# Mutations in a minibinder against ribosomal RNA large subunit methyltransferase H

A helical tryptophan offered its broad indole ring to the binder at the site modelled on ribosomal RNA large subunit methyltransferase H from Actinomycetota. The site also included aliphatic and charged residues on helices and loops. All structures and binding outcomes described here were computed, and none came from measurement.

Target sequence: MIRRATIVAVGRLRGWAAEGCEDYLRRLRRYFPVEVIEVAEADMNRLGRGEALREEAGRLLRRLPADAHVVALDRKTGRRYGSEELARRRLEPLAVSGRGHVAFVIGGPLGLAPEVLERADERWSFGEITLPHALARVVLLEQLYRAVKILRGERYHW

Starting binder sequence: PTRNQQIWYRFIHEVAKEWFEMLKQNGPSADQMRQIEALFREHNRDLAALYEGGEAEDDAVMGLLLRLIDRVNAVLAQ

In silico complex, binder last:
Amino acid sequence: MIRRATIVAVGRLRGWAAEGCEDYLRRLRRYFPVEVIEVAEADMNRLGRGEALREEAGRLLRRLPADAHVVALDRKTGRRYGSEELARRRLEPLAVSGRGHVAFVIGGPLGLAPEVLERADERWSFGEITLPHALARVVLLEQLYRAVKILRGERYHW
Amino acid sequence: PTRNQQIWYRFIHEVAKEWFEMLKQNGPSADQMRQIEALFREHNRDLAALYEGGEAEDDAVMGLLLRLIDRVNAVLAQ
């Protein structure tokens, strides 16, 4: 099993979205430490798209652990994996290799700037469509929990 | 429904609604959008049925959402 996870995400979840994601975080924390770091969205209306992306990239990159294996969530350049493949071929090898600190990067509505994608060690996608950032985060957390259950041979109830 | 079920119902309902509005504004063809709208209506009925039946557990409502994501992706791949 990986030793710890850090999620660095643009935007703050509130209300029901924050409570739902917290439920998955509680479950995951039984298996390994999980930290969520939220950075502020840049104001696209004031800065324009390019500058806003660069601003968000700086905020994300400053919070990424230096020693972590970085996974960027990017619909255009990321690869989609089934749950079994994600568990056994993406996550399990990191645990065995001694690179047990994994960082996940989730962009805001603008996506991720090229410099964040270039820093990433790999890129994942949950489909060809743009997802709201709240949906992207909860899907990531569910997929990680499902992967943990697969690797441990434990039942995951519906 | 329990408090946990209320949280999960509301979260999944609001996230799906936000996603539907994003899809309406850009991307799908008119025919694709008709198909997607039908999928969201089906999703909303199934989610409401789980909630009203006291069965809106987190894994059940997440299962509905993940199925919706897969089905919408299939429509967009046409």

The 78-residue binder met the target through helices 1 and 3. Every mutation was made in the binder, and each trial was compared with the parent sequence, meaning the best design up to that point.

## Trial 1: Arg10 to His and Phe20 to Tyr

With Arg10 to His and Phe20 to Tyr in place, the binder was predicted to bind about as well as before. On helix 1, histidine lay against target Trp16 just as arginine had, and neither ring at position 20 made lasting contact with the target. The starting sequence remained the parent.

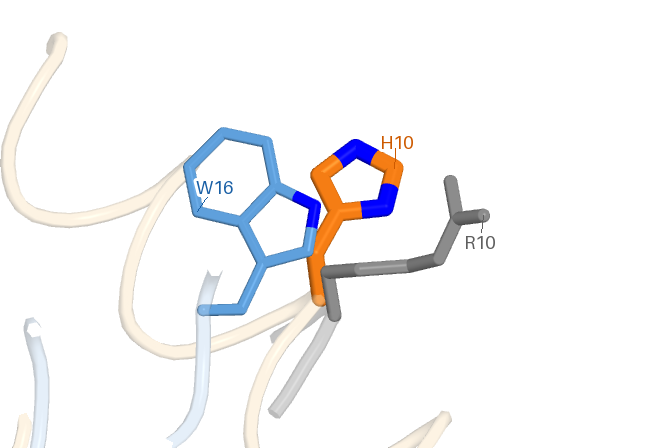
Arg10 to His beside target Trp16, with the old side chain in gray, the new one in orange and the target residue in blue. In every panel, a dashed line is a polar contact in that particular model; the discussion ignores those that don't recur across predictions.

## Trial 2: Leu76 to Ala

Leu76 to Ala rendered the binder far more potent in predicted binding than the parent sequence. This helix 3 position still touched target Ile129, which binder Leu23 and Val72 now reached as well, while binder Asn73 met target Gly127. The smaller side chain may have let its neighbours settle against this loop, outweighing losses such as the hydrogen bond from binder Trp8 to target Asp23. The mutation was carried forward.

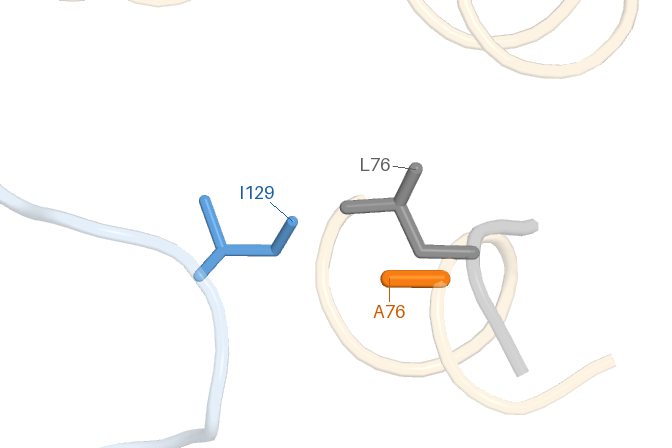
Leu76 to Ala beside target Ile129.

## Trial 3: Pro28 to Glu and Met62 to Trp

The binder was modified through Pro28 to Glu and Met62 to Trp, and its predicted affinity fell sharply. Met62, on helix 3, had rested against target Tyr24, Val138 and Glu142, whereas Pro28, in a loop, only grazed target Ile129. The variant could not be placed reliably on the target. An indole may have been too bulky at position 62, but the two effects were not separated. Neither mutation was kept.

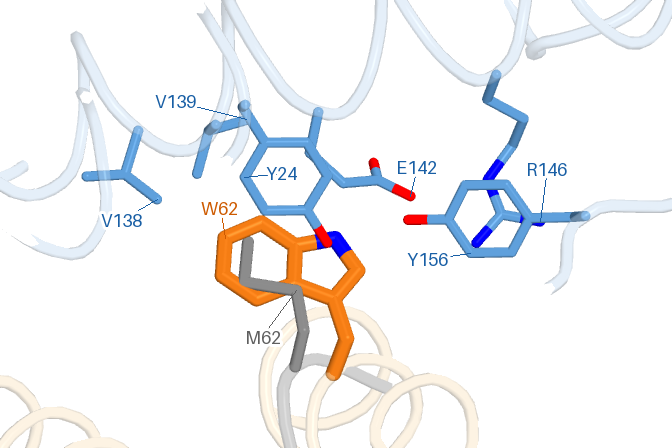
Met62 to Trp among target Tyr24, Val138, Val139 and Glu142.

## Trial 4: Leu23 to Asp

With Leu23 to Asp in place, the binder was expected to bind far worse. Leucine on helix 1 had covered target Ile129, but aspartate found no stable partner. The binder shifted, and its Trp8 and Phe11 lost some of their packing. A carboxylate was probably a poor match for this nonpolar spot, and the mutation was dropped.

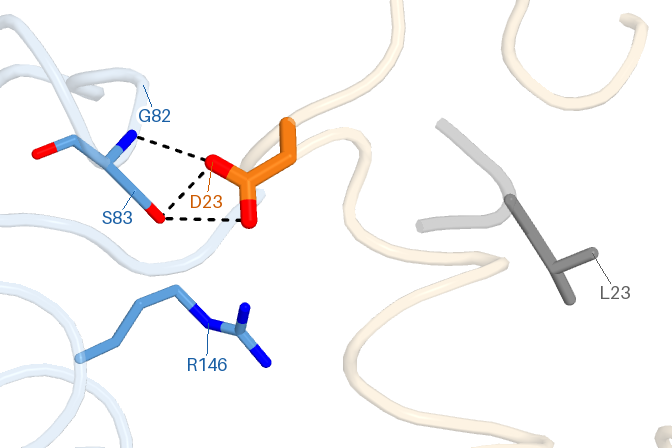
Leu23 to Asp, with the old binder laid onto the new pose and target Gly82, Ser83 and Arg146 drawn.

## Trial 5: Met62 to Gln

Met62 to Gln made modelled binding much weaker than that of the parent sequence. Glutamine stayed against target Tyr24 and hydrogen-bonded to it, but gave up methionine's contacts with target Val138 and Glu142. The new bond apparently could not replace flexible, nonpolar packing, so methionine was retained.

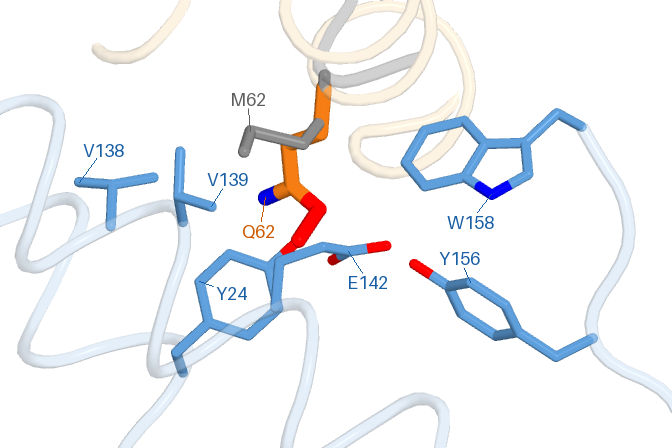
Met62 to Gln among target Tyr24, Val138, Val139 and Glu142.

## Trial 6: Trp19 to Gln and Leu64 to Val

Trp19 to Gln and Leu64 to Val were introduced together, and computed affinity dropped steeply. Trp19, on helix 1, had contacted target Ile129, Leu131, Pro132 and Leu135 and hydrogen-bonded to the backbone of target Thr130. Leu64, on helix 3, had merely brushed target Trp158. The variant gave no dependable binding geometry. Loss of the indole seemed the likelier cause, though this pair could not establish it. Both were discarded.

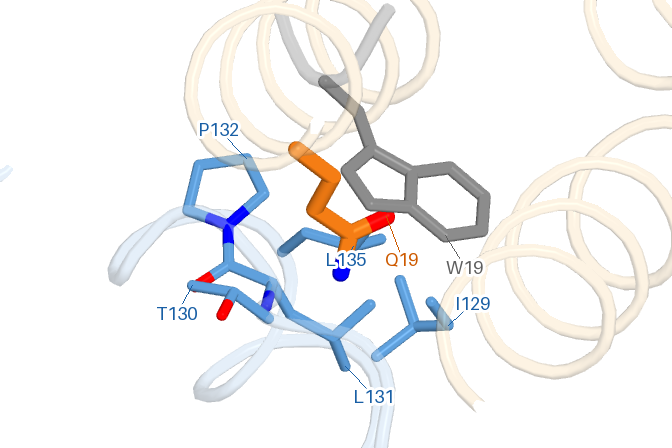
Trp19 to Gln, with the variant laid onto the earlier design's pose near target Ile129, Thr130, Leu131, Pro132 and Leu135.

## Trial 7: Met22 to Leu and Asp59 to His

Carrying Met22 to Leu and Asp59 to His, the binder was predicted to bind about the same. On helix 1, leucine kept methionine's contacts with target Thr130 and Pro132, though not Leu131. On helix 3, position 59 traded a salt bridge with target Arg27 for packing against target His157. Either both changes were tolerated or their effects cancelled, and the parent sequence stood.

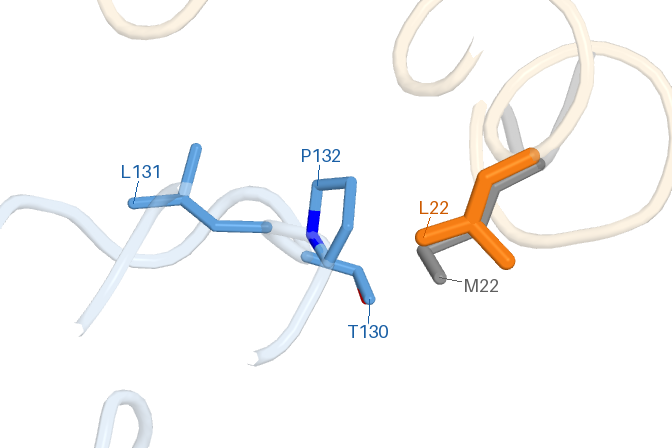
Met22 to Leu beside target Thr130, Leu131 and Pro132.

## Trial 8: Met22 to Glu and Leu66 to Arg

Met22 to Glu and Leu66 to Arg left predicted binding far weaker. Glu22 only skimmed the target loop that methionine had packed against. On helix 3, Arg66 replaced leucine's packing against target Glu142 with a salt bridge, but also came close to target Arg146. Charge repulsion and reduced nonpolar contact could both have contributed. Neither mutation was retained.

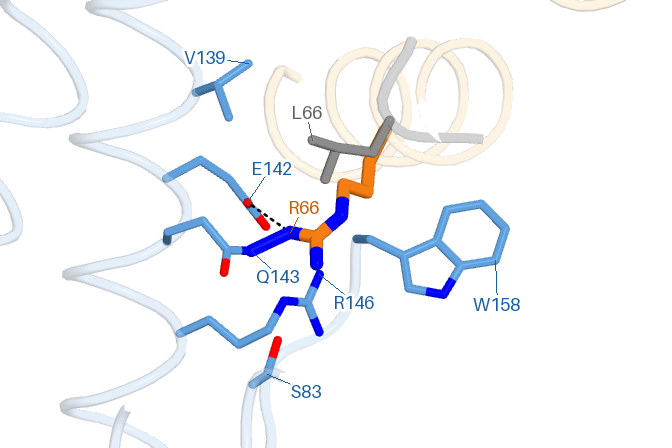
Leu66 to Arg near target Val139, Glu142, Arg146 and Trp158.

## Trial 9: Arg10 to Ser and Glu14 to Val

Helix 1 was altered through Arg10 to Ser and Glu14 to Val, and expected affinity fell. Ser10 touched target Trp16, which Arg10 did not consistently reach in this parent, while Val14 lost most of glutamate's contact with that ring. The shorter, branched valine may have covered the indole less well, although its effect was not isolated. The pair was set aside.

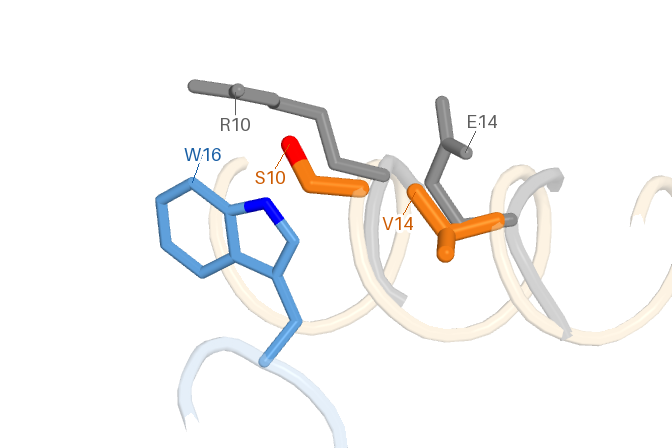
Glu14 to Val and Arg10 to Ser around target Trp16.

## Trial 10: Met22 to Glu and Asn73 to Gln

With Met22 to Glu and Asn73 to Gln in place, modelled binding was about unchanged. Of methionine's partners, Glu22 kept only target Pro132. On helix 3, Gln73 preserved asparagine's hydrogen bonds to the target backbone at Glu128 and Ile129, added another at Phe126 and reached target Arg80. The result pointed to Arg66 as the main liability in trial 8, unless Gln73 masked a cost of Glu22. The parent sequence was kept.

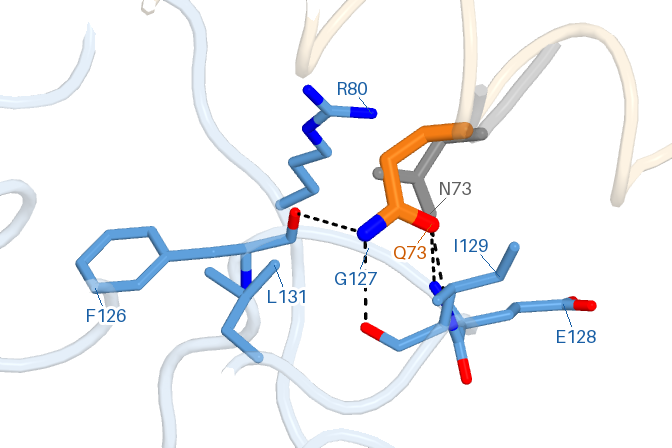
Asn73 to Gln beside target Arg80, Phe126, Gly127, Glu128 and Ile129.

## Trial 11: Phe11 to Tyr

Phe11 to Tyr rendered the binder much less potent in computed binding. The helix 1 ring still lay against target Trp16, Ala17, Gly20 and Val138, and its new hydroxyl bonded to the backbone of target Ala134. These contacts did not explain the loss, though burying a hydroxyl may have cost more than the bond returned. Phenylalanine stayed.

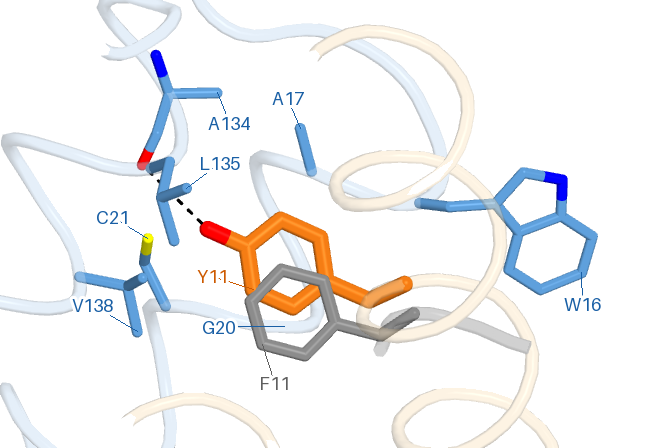
Phe11 to Tyr among target Trp16, Ala17, Gly20, Ala134 and Val138.

## Trial 12: Trp19 to Ile

The binder was changed through Trp19 to Ile alone, and its predicted affinity fell greatly. No reliable arrangement of the complex emerged. Although hydrophobic, isoleucine presumably lacked the breadth to span target Ile129, Leu131, Pro132 and Leu135, and its side chain could not donate a hydrogen bond. Together with trial 6, this suggested a need for the indole itself, and tryptophan was retained.

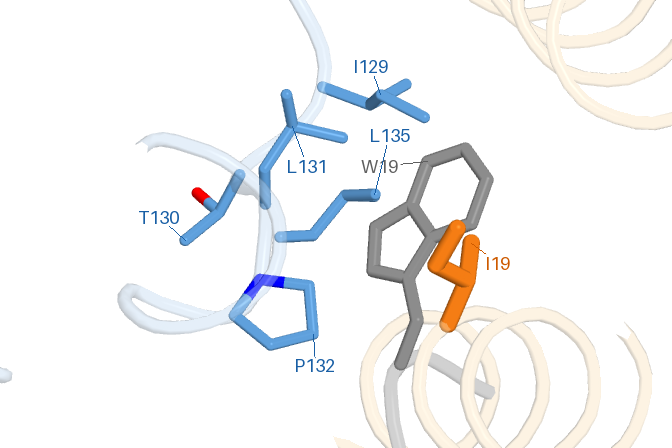
Trp19 to Ile near target Ile129, Thr130, Leu131, Pro132 and Leu135.

## Trial 13: Leu66 to Ser

With Leu66 to Ser in place, the binder was predicted to bind far worse. Leucine had leaned on target Glu142, whereas serine made no persistent contact. Both a small polar residue here and a long charged one in trial 8 accompanied large losses, suggesting a preference for nonpolar bulk. The mutation was dropped.

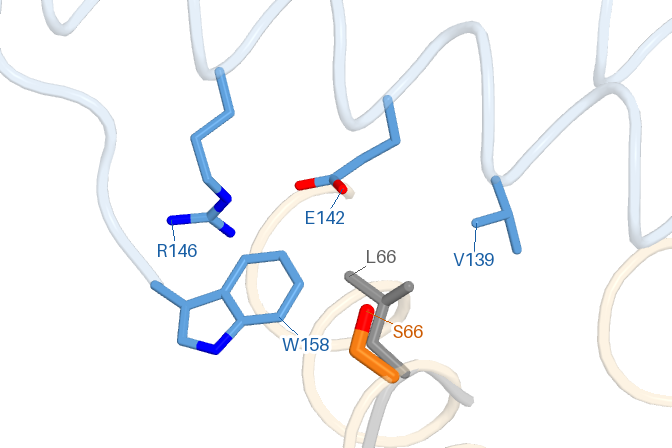
Leu66 to Ser near target Val139, Glu142, Arg146 and Trp158.

## Trial 14: Asp58 to Ala

Asp58 to Ala made predicted binding far stronger than that of the parent sequence. The helix 3 aspartate had formed a salt bridge with target Arg27 but sat near the like charge of target Asp23. Alanine touched both only lightly, and binder Trp8 regained its hydrogen bond to target Asp23. Relief of repulsion probably outweighed the lost salt bridge. This variant became the parent sequence.

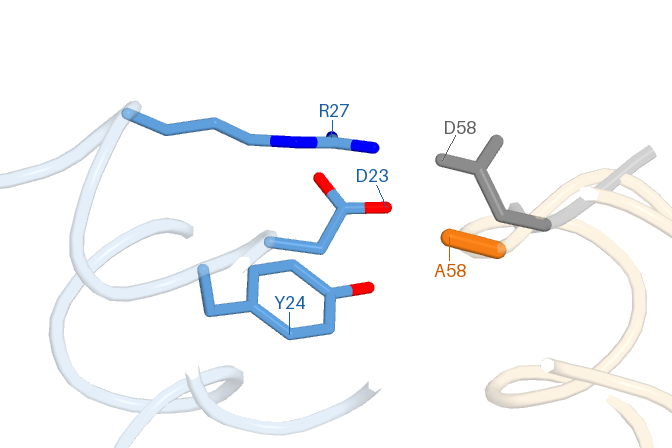
Asp58 to Ala beside target Asp23, Tyr24 and Arg27.

## Trial 15: Phe11 to Leu

Phe11 to Leu was introduced, and modelled affinity declined. Leucine held on to target Trp16 but no longer reached target Ala17, Gly20 or Val138. Taken with the tyrosine result, this implied that the pocket suited a full aromatic ring without a polar tip. The mutation was not kept.

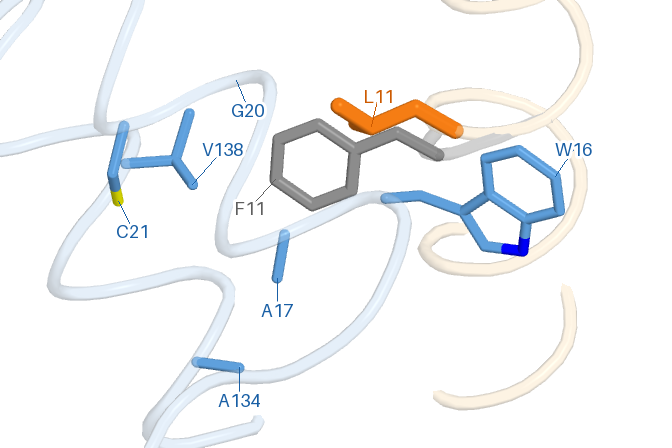
Phe11 to Leu among target Trp16, Ala17, Gly20 and Val138.

## Trial 16: Ile69 to Glu

Bearing Ile69 to Glu, the binder was expected to bind much more weakly. This helix 3 position exchanged contact with target Leu135 for contact with target Phe126, and binder Val72 lost its hold on target Ile129. Placing a charge among hydrophobic side chains was the likely penalty. Isoleucine was retained.

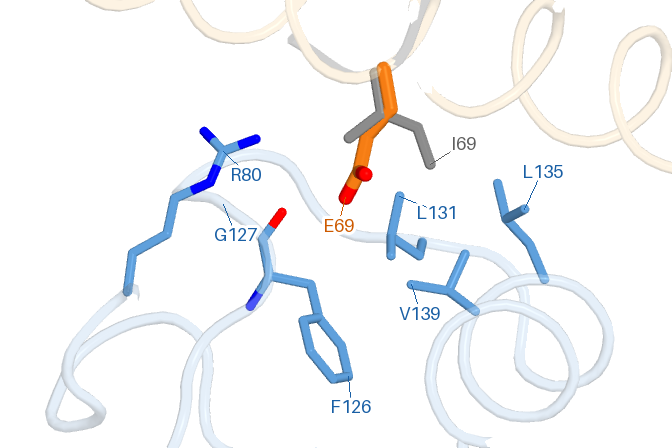
Ile69 to Glu near target Phe126, Leu131, Leu135 and Val139.

## Trial 17: Arg10 to His and Leu65 to Val

Arg10 to His and Leu65 to Val rendered the binder more potent in predicted binding. His10 kept the contact with target Trp16, and Val65, on helix 3, kept that with target Leu135. New packing joined binder Phe11, Ala58 and Ile69 to target Ala134, Tyr24 and Leu131, respectively, perhaps reflecting a closer fit. His10 had brought no evident gain in trial 1, but its background and partner mutation differed, so neither change could be credited alone. Both were carried forward.

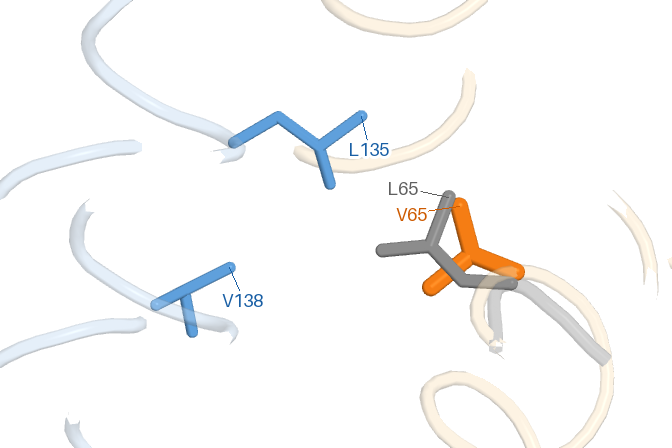
Leu65 to Val beside target Leu135 and Val138.

## Trial 18: Arg3 to Val

The binder was modified through Arg3 to Val, and its computed affinity held about steady. Arginine, near the start of helix 1, had formed a salt bridge with target Glu19, while valine had no regular partner. That ion pair probably contributed little, as is common at solvent-exposed edges. The parent sequence was unchanged.

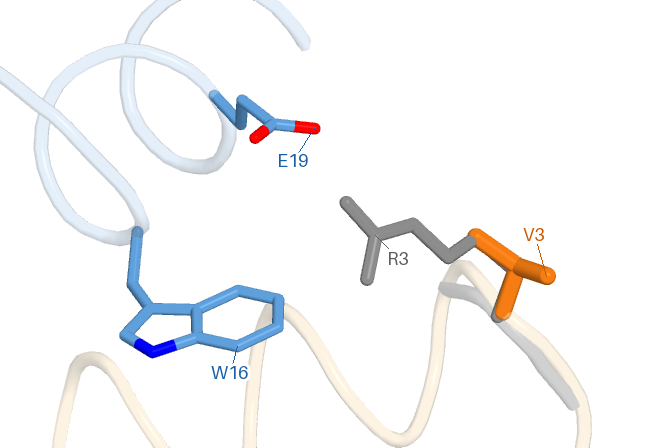
Arg3 to Val near target Trp16 and Glu19.

## The final design and the target's preferences

The best design came from trial 17 and combined Arg10 to His, Asp58 to Ala, Leu65 to Val and Leu76 to Ala. It was predicted to bind far better than the starting sequence, and its interface was modelled with confidence.

Final binder sequence: PTRNQQIWYHFIHEVAKEWFEMLKQNGPSADQMRQIEALFREHNRDLAALYEGGEAEADAVMGLVLRLIDRVNAVAAQ

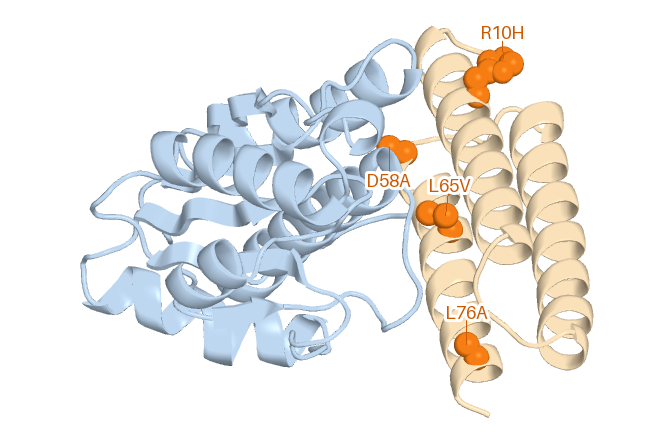
The whole final complex, with the target in pale blue, the binder in pale orange and the side chains that differ from the start as orange spheres.

The predictions favored a largely hydrophobic binding face. On helix 1, they called for phenylalanine at position 11 against target Trp16 and Val138, tryptophan at 19 against the target loop from Ile129 to Pro132, and nonpolar leucine at 23. On helix 3, they favored methionine at 62, leucine at 66 and isoleucine at 69, facing the target helix that bore Leu135, Val139 and Glu142. Alanine was preferred at binder positions 58 and 76, and His10 with Val65 helped as a pair. Either amide at binder position 73 could bond to the target backbone, while positions 3 and 22 appeared more permissive.

The predictions disfavored an acidic residue at binder position 58 near target Asp23, extra bulk at 76, a hydroxyl on the ring at 11, and smaller replacements for Phe11 or Trp19. They also argued against polar or charged side chains at binder positions 23, 62, 66 and 69, even where these offered a new hydrogen bond or salt bridge.